# A minibinder against a bacterial NIPSNAP family protein

The target is a bacterial NIPSNAP family protein, or possibly one domain of it: MSAIDDDARRLVEIRAYRLKPGTRDDFHAAVTHDALPMVRAYGMDVVTHGPVPNDDNGYFLVRSFASLAELTAQEDEFYGSAPWREGPRESLVSRIETYVDTLLWLGPAAIADLRAGNPPPSVVA

The starting design is a 67-residue minibinder: MTREESLEFVWLQIAMGLAQMALKRYEEDPDFDEEEYEEVLKLYKKLDKKTKEMIEKFNIPIISVNK

Backbone model:
Amino acid sequence: MSAIDDDARRLVEIRAYRLKPGTRDDFHAAVTHDALPMVRAYGMDVVTHGPVPNDDNGYFLVRSFASLAELTAQEDEFYGSAPWREGPRESLVSRIETYVDTLLWLGPAAIADLRAGNPPPSVVA
Amino acid sequence: MTREESLEFVWLQIAMGLAQMALKRYEEDPDFDEEEYEEVLKLYKKLDKKTKEMIEKFNIPIISVNK
């Protein structure tokens, strides 16, 4: 067995949402059951997602990609696709007030920790 | 950078994004709660300081994108 090294790093997109008040439970259900199965079937790596602790309108989605070029191409193609636009898009987008993306390179061990779903420290509030 | 430090940094970015969006909303609301605004600004500055310290310490290549 060989140790995982920095050459296996992936570009991680951290998307933080502010949702319209009162919509998060429905948004989470639609993301989990309608949107993300399509995202995964397309071939995107959904690392983790969920409600932000101690912020009733906060939500997050974390995905990984091989590069910025791959991120751009996959998101442009998927979100421009007819199955997305004619399916769950309106249900999800109508609940989003705004969002901010942060991109950074992470190694496989950090991504595995995120994928395991460990909650953040309660300092987020 | 340990796995715990990587996880902490990811959550720092989530928290900063939320604080940034909240500050922008307060600036657009003429009836905003000044005390709540100051608490969020204080939190944002603390998060920003920690983020800059970690980026420098670990030479993290970070790109921030807004929509």

The site is a largely hydrophobic face of the target's strands, bordered by a helix and loops. The binder's first helix lies across it, with Val10, Trp11 and Ile14 covering a patch that includes target Ile14, Phe60 and Leu114. Near the binder's C terminus, a short strand pairs with the target's backbone at Leu103.

All structures and outcomes here are unverified predictions from a structural model. Each design edits the incumbent, meaning the best binder so far, and is compared with it.

## The helices and the approach to the strand

The first design, Arg3His, is predicted to leave affinity about as it is. At the start of the binder's first helix, Arg3 rests against target Ala109 and Asp113 and forms a salt bridge with the aspartate. Histidine touches both residues and makes a hydrogen bond instead, which suggests that the salt bridge is dispensable. Binder Asn66 also loses contact with target Val100. The edit is not kept.

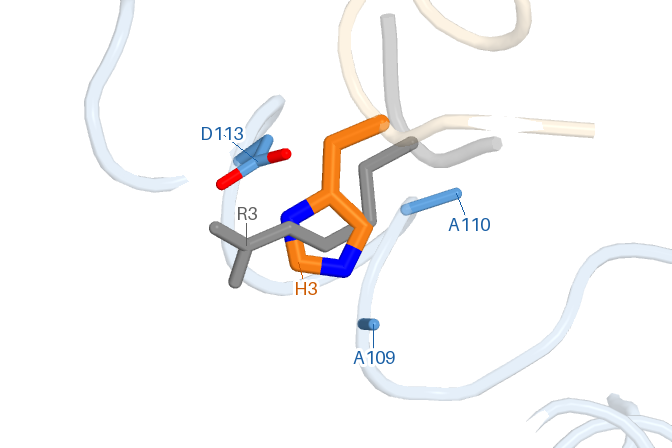
Close-up of Arg3His with target Ala109, Ala110 and Asp113, showing the old side chain in gray, the new one in orange and target residues in blue. Throughout, dashed lines are the polar contacts of just the one model drawn; some don't hold up in repeat predictions, and the text doesn't count them.

Relative to the incumbent, Ile62Leu makes little difference to the predicted association. In the loop before the binder's strand, isoleucine contacts target Thr102, whereas leucine contacts target Leu104. The two isomers apparently trade one patch of packing for a comparable one. Ile62 stays.

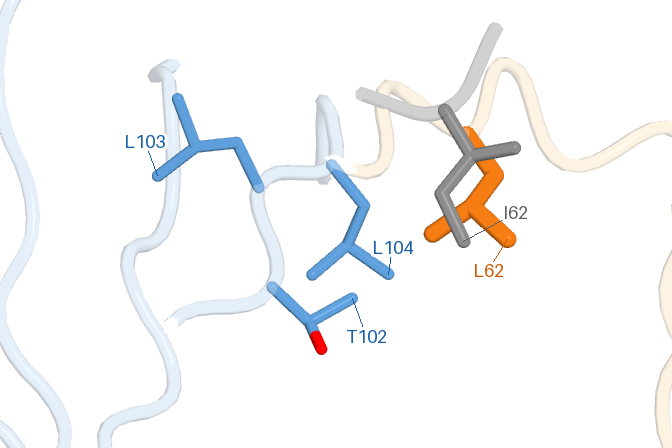
Close-up of Ile62Leu with target Thr102, Leu103 and Leu104.

When Val40Thr is modeled, the complex is stabilized. Position 40 lies in the binder's second helix, and neither residue has a lasting contact with the target, so the interface does not explain the gain. Threonine replaces a methyl group with a hydroxyl, and any benefit may act through the binder's own fold. This design becomes the incumbent.

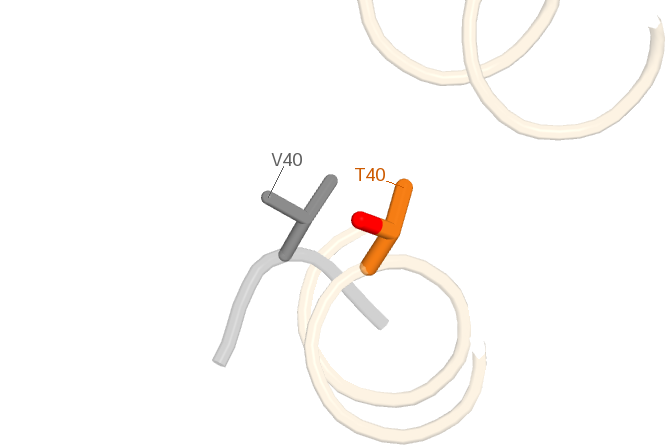
Close-up of Val40Thr, with no target residue near enough to draw.

Gln20Arg leaves predicted affinity roughly unchanged. Gln20, in the binder's first helix, only grazes target Val100, and the longer, positively charged arginine finds no consistent partner. Such a marginal contact probably costs little to lose. The edit is dropped.

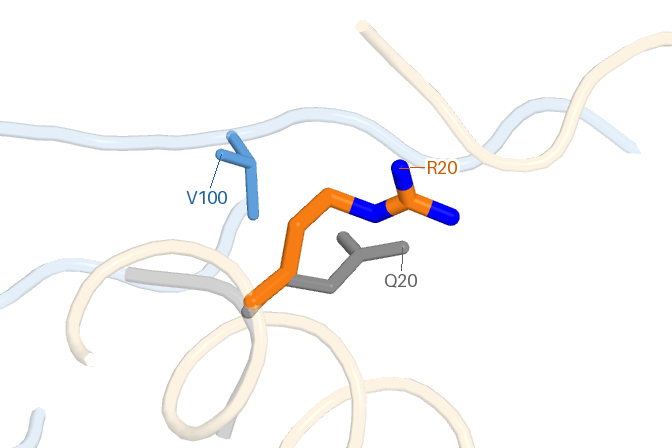
Close-up of Gln20Arg with target Val100.

## The strand edge and the ends of the first helix

Compared with the incumbent, Ile63Tyr does not appreciably alter the computed association. In the binder's strand, Ile63 sits against target Leu11, Leu103 and Trp105. Tyrosine keeps Leu103 and exchanges the others for target Leu68, and the backbone hydrogen bond to Leu103 survives. That bond does not need a particular side chain, which may explain the tolerance.

Elsewhere, binder Lys67 gains a salt bridge to target Glu75 but approaches the like-charged target Arg15, and binder Ser6 leaves target Ala110. Ile63 is retained.

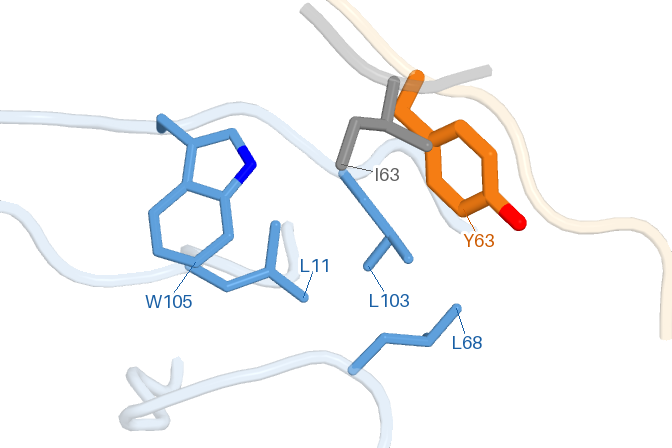
Close-up of Ile63Tyr with target Leu11, Leu68, Leu103 and Trp105.

With Arg3Lys, the modeled complex is about as stable as before. In the incumbent's structure, Arg3 lies against target Asp113 and has a backbone hydrogen bond with it. Lysine keeps the packing and the positive charge but loses that bond, apparently at little cost. The incumbent stands.

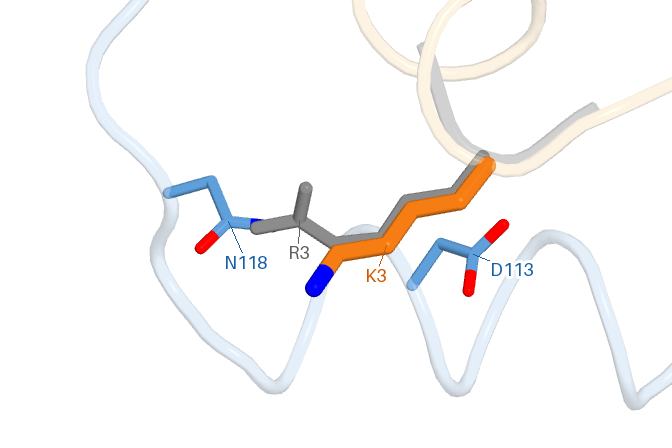
Close-up of Arg3Lys with target Asp113 and Asn118.

Together, Arg3Met, Glu4Arg and Met21Arg greatly weaken predicted affinity. The model can no longer place the binder reliably, so only the old contacts can be read. Arg3 engages target Asp113, and Glu4 has no regular partner. Met21, farther along the same helix, nestles among target Ala16, Tyr17, Arg18, Thr98, Tyr99 and Val100.

Putting a positive charge into that close-packed spot, beside target Arg18, is a plausible cause of the loss, though the other edits may contribute. All are discarded.

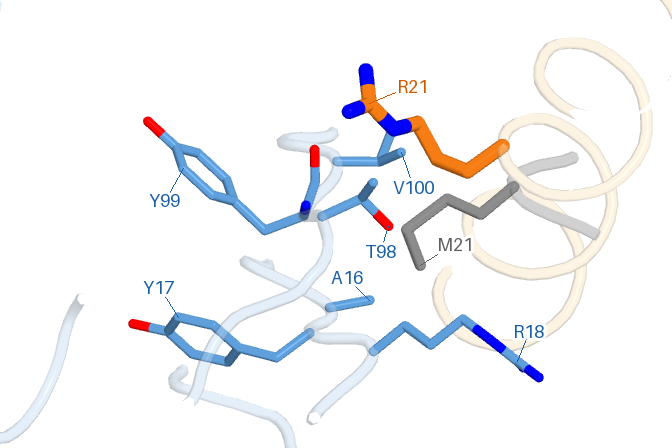
Close-up of Met21Arg with target Ala16, Tyr17, Arg18, Thr98, Tyr99 and Val100.

Relative to the incumbent, Glu4Asn with Met21Val weakens the predicted association. The binder's placement is again too uncertain to give new contacts. Valine is hydrophobic, but it is short, branched and less suited to a helix, so it may fail to fill the space that methionine occupies.

A need for a long, uncharged side chain at binder position 21 would fit both the arginine and the valine results. Both designs also remove Glu4, however, so neither isolates Met21. The pair is not kept.

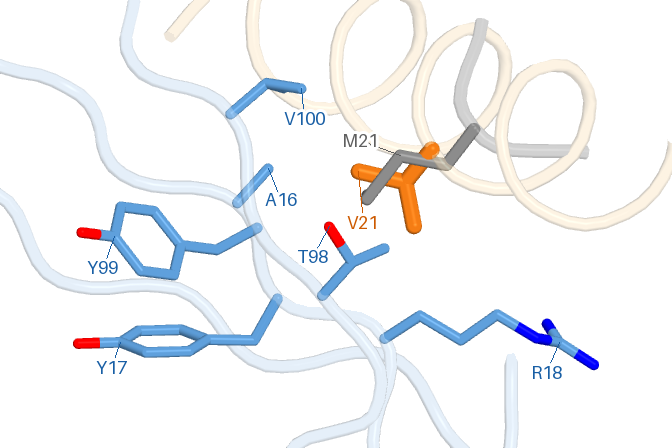
Close-up of Met21Val with target Ala16, Tyr17, Arg18, Thr98, Tyr99 and Val100.

## The C-terminal segment and the contact at target Leu114

When Lys67His is modeled, the complex becomes more stable. The binder's terminal lysine has no settled contact with the target. Histidine lies against target Tyr99, forms a backbone hydrogen bond with it and also hydrogen-bonds to target Asp101. Binder Val65 gains its own backbone bond to Asp101, so the likely benefit is a longer stretch of strand pairing, anchored by the polar ring.

The first helix adjusts as well: binder Arg3 trades target Asp113 for Ala109, while binder Ser6 and Trp11 lose target Ala110 and Val52, respectively. His67 is carried forward.

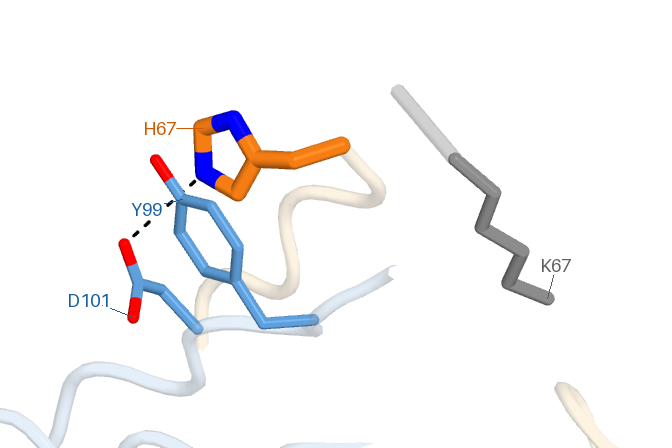
Close-up of Lys67His with target Tyr99 and Asp101, the old binder laid onto the new pose.

The combination of Leu7Ala, Ile62Phe and Ser64Glu lowers predicted affinity. In the binder's first helix, Leu7 packs against target Leu114, while the much smaller alanine only skims Asp113 and Leu114. Phe62 keeps the contact with target Thr102. In the strand, Ser64 lightly touches target Asp101 and Thr102, but glutamate holds neither, perhaps because the aspartate repels it.

Binder His67 loses its backbone bond to target Tyr99, and binder Glu8 leaves target Pro121. Binder Arg3, Gln13 and Pro61 gain packing, evidently without making up the difference. Thinner hydrophobic contact and looser strand pairing could both matter, and no single edit can be blamed. The incumbent is unchanged.

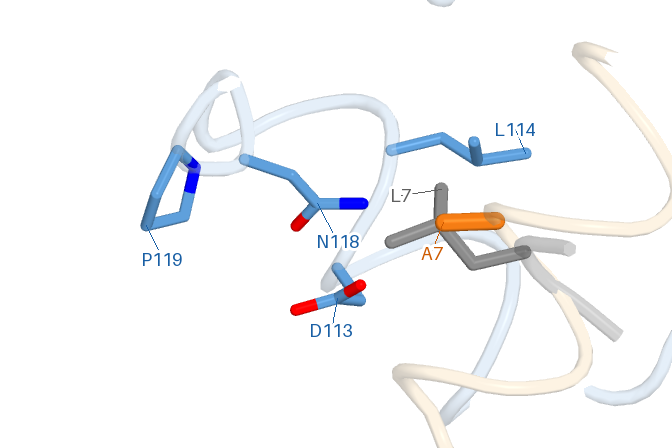
Close-up of Leu7Ala with target Asp113, Leu114, Asn118 and Pro119.

Against the incumbent, Pro61Phe greatly strengthens the predicted association. The local contacts do not account for this: proline brushes target Leu103, Leu104 and Trp105, and phenylalanine brushes only the leucines. Replacing proline frees the backbone, which may let the binder's loop lead into the strand more comfortably.

Farther away, binder Arg3 regains target Asp113, Trp11 reaches target Pro119, and Glu8 loses target Pro121. Phe61 joins the incumbent.

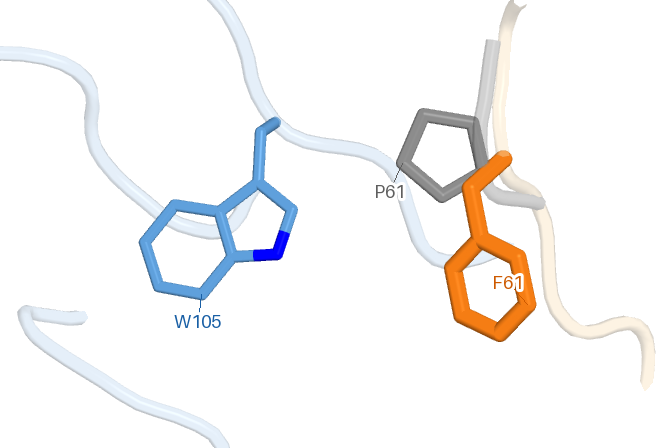
Close-up of Pro61Phe with target Trp105.

Modeling Leu7Val together with Ser64Lys stabilizes the complex. Binder Leu7 at this stage contacts target Asp113, Leu114, Asn118 and Pro120. Valine keeps only Leu114, a hydrophobic contact that alanine scarcely makes. Lys64 touches target Asp101 and Thr102 as lightly as serine does, although its charge may complement the aspartate.

Binder Asn66 gains target Val100, and binder Trp11 loses target Pro119. These contacts do not clearly explain the improvement, and the credit cannot be divided between the edits. Both are carried forward.

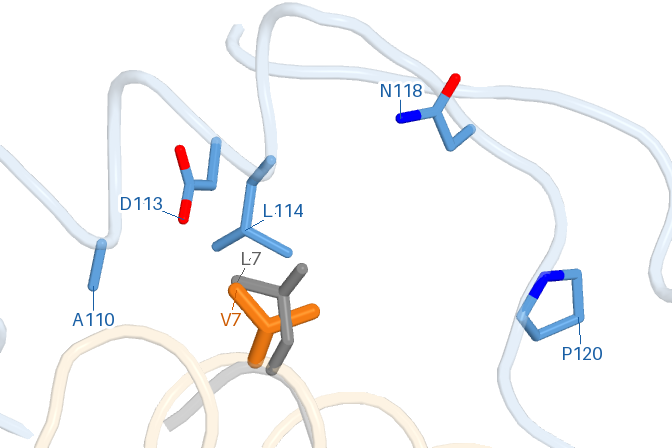
Close-up of Leu7Val with target Ala110, Asp113, Leu114, Asn118 and Pro120.

## The rim of the site and the loop beside the strand

Arg3His, applied to this incumbent, is predicted to leave affinity essentially as is. Binder Arg3 contacts target Ala109 and Ala110 and forms a salt bridge with Asp113. Histidine packs against all of them and hydrogen-bonds to the aspartate. As before, a polar contact seems to serve as well as an ion pair. Arg3 stays.

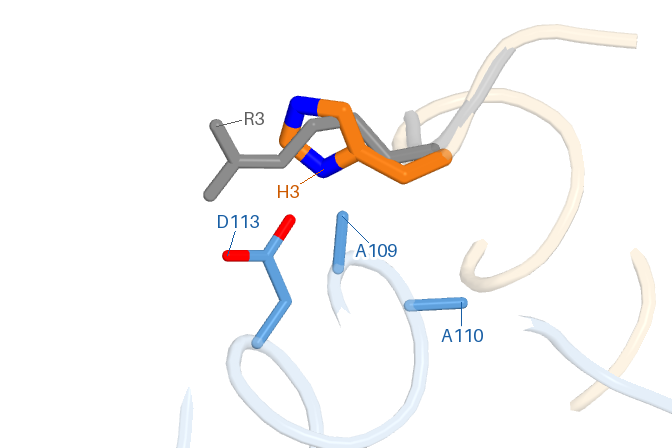
Close-up of Arg3His with target Ala109, Ala110 and Asp113.

Relative to the incumbent, Phe61Leu hardly alters the modeled association. Both side chains make only glancing contact with target Leu103 and Leu104. An aromatic ring therefore seems unnecessary in this binder loop, and the earlier gain may come from removing proline or from adding hydrophobic bulk. Phe61 is retained.

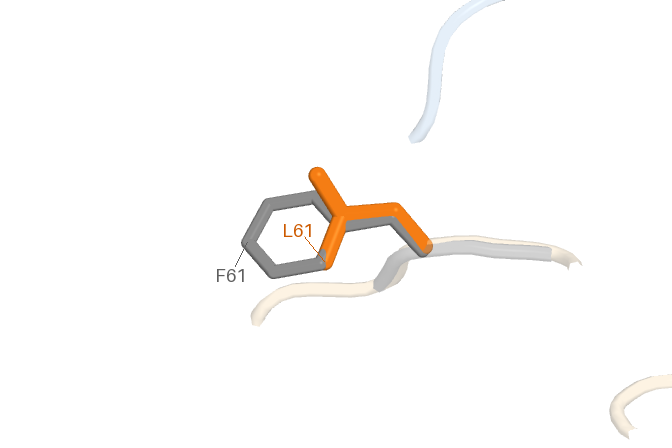
Close-up of Phe61Leu, with no target residue near enough to draw.

When Phe61Pro, Lys64Thr and His67Lys are modeled together, the complex is destabilized. Binder Pro61 grazes only target Leu104, and Thr64 gives up the light contact with target Asp101 and Thr102. Lys67 loses the packing and backbone bond at target Tyr99, along with the hydrogen bond to Asp101. Binder Asn66 also leaves target Val100.

The loss agrees with the separate gains from Phe61 and His67, both undone here, but the share due to Thr64 is unknown. None of these edits is kept.

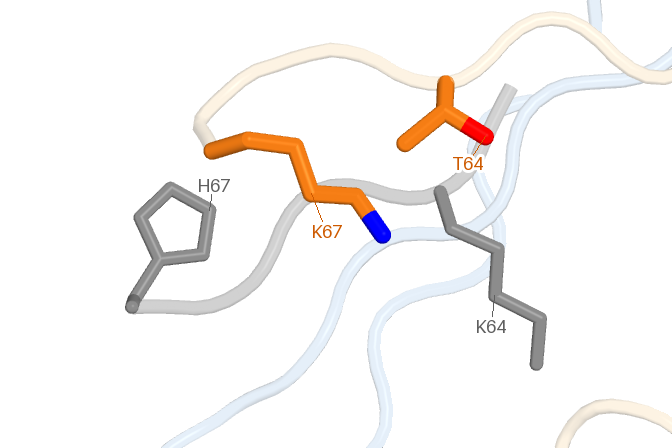
Close-up of His67Lys and Lys64Thr, the old binder laid onto the new pose, with no target residue near enough to draw.

Arg3Lys, Ser6Glu and Ala15Tyr together improve predicted affinity. All lie in the binder's first helix. Lys3 preserves arginine's contacts with target Ala109 and Ala110 and the salt bridge to Asp113. Ser6 only just reaches target Leu106 and Ala110, whereas glutamate packs against both, forms a salt bridge with target Arg9 and hydrogen-bonds to the backbone of target Gly107. Ala15 skims target Val123 and Val124, whereas tyrosine lays its ring against target Val52 and Val123 and hydrogen-bonds to the backbone of target Pro53.

Binder Glu8, Val10 and Trp11 gain packing on target Val123, Leu106 and Pro53, respectively. Binder Arg25 is no longer close to the like-charged target Arg18, and binder Asn66 loses target Val100. Since Arg3Lys alone is neutral on an earlier incumbent, Glu6 and Tyr15 are the likelier contributors, but neither is tested by itself. All three edits are kept.

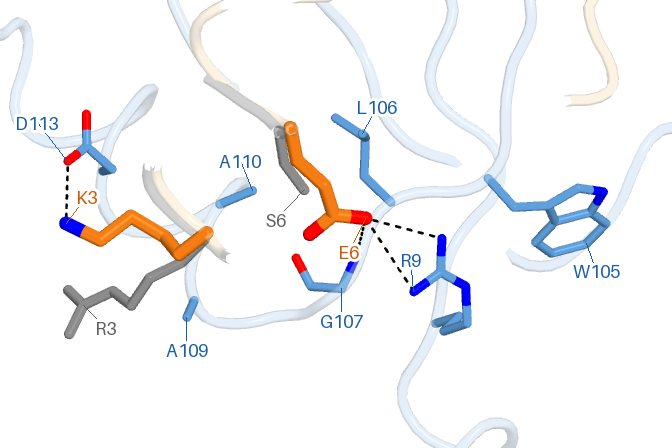
Close-up of Arg3Lys and Ser6Glu with target Arg9, Trp105, Leu106, Gly107, Ala109, Ala110 and Asp113.

## The whole interface

That last design is the best overall, with a confidently modeled interface and far better predicted binding than the starting design. It carries Arg3Lys, Ser6Glu, Leu7Val, Ala15Tyr, Val40Thr, Pro61Phe, Ser64Lys and Lys67His.

Its sequence is: MTKEEEVEFVWLQIYMGLAQMALKRYEEDPDFDEEEYEETLKLYKKLDKKTKEMIEKFNIFIIKVNH

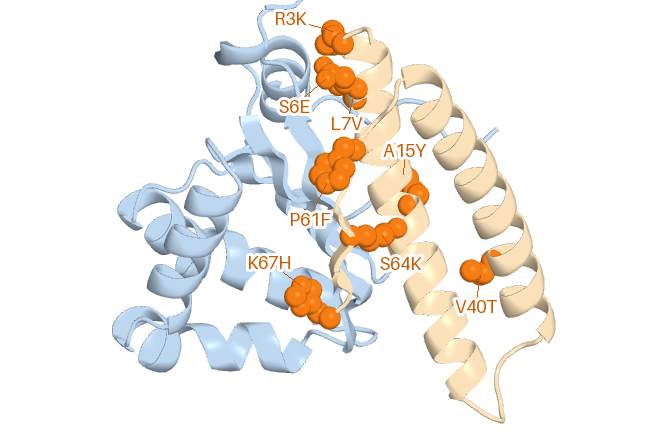
The whole final complex, with the target in pale blue, the binder in pale orange and the side chains that differ from the start as orange spheres.

The predictions favor a helix with a hydrophobic face along the target's strands. Binder Phe9, Val10, Trp11, Ile14 and Leu18 form that face, though none is varied here. Position 7 appears to need enough hydrophobic bulk to reach target Leu114, and position 21 appears to suit a long, uncharged methionine. At the rim, Glu6 and Tyr15 are favored as part of a set, each combining packing with polar bonds to target loops. Position 3 accepts arginine, lysine or histidine beside target Asp113.

They also favor backbone pairing from binder positions 63, 65 and 67 to target Leu103, Asp101 and Tyr99, with histidine at the end. Phenylalanine or leucine suits position 61, lysine is compatible with position 64, and threonine is preferred to valine at position 40, away from the interface.

The clearest residues to avoid are proline at position 61 and lysine at position 67. Arginine or valine at 21, replacements of Glu4, alanine at 7, and glutamate or threonine at 64 are also suspect, although each appears only alongside other edits in designs predicted to bind more weakly.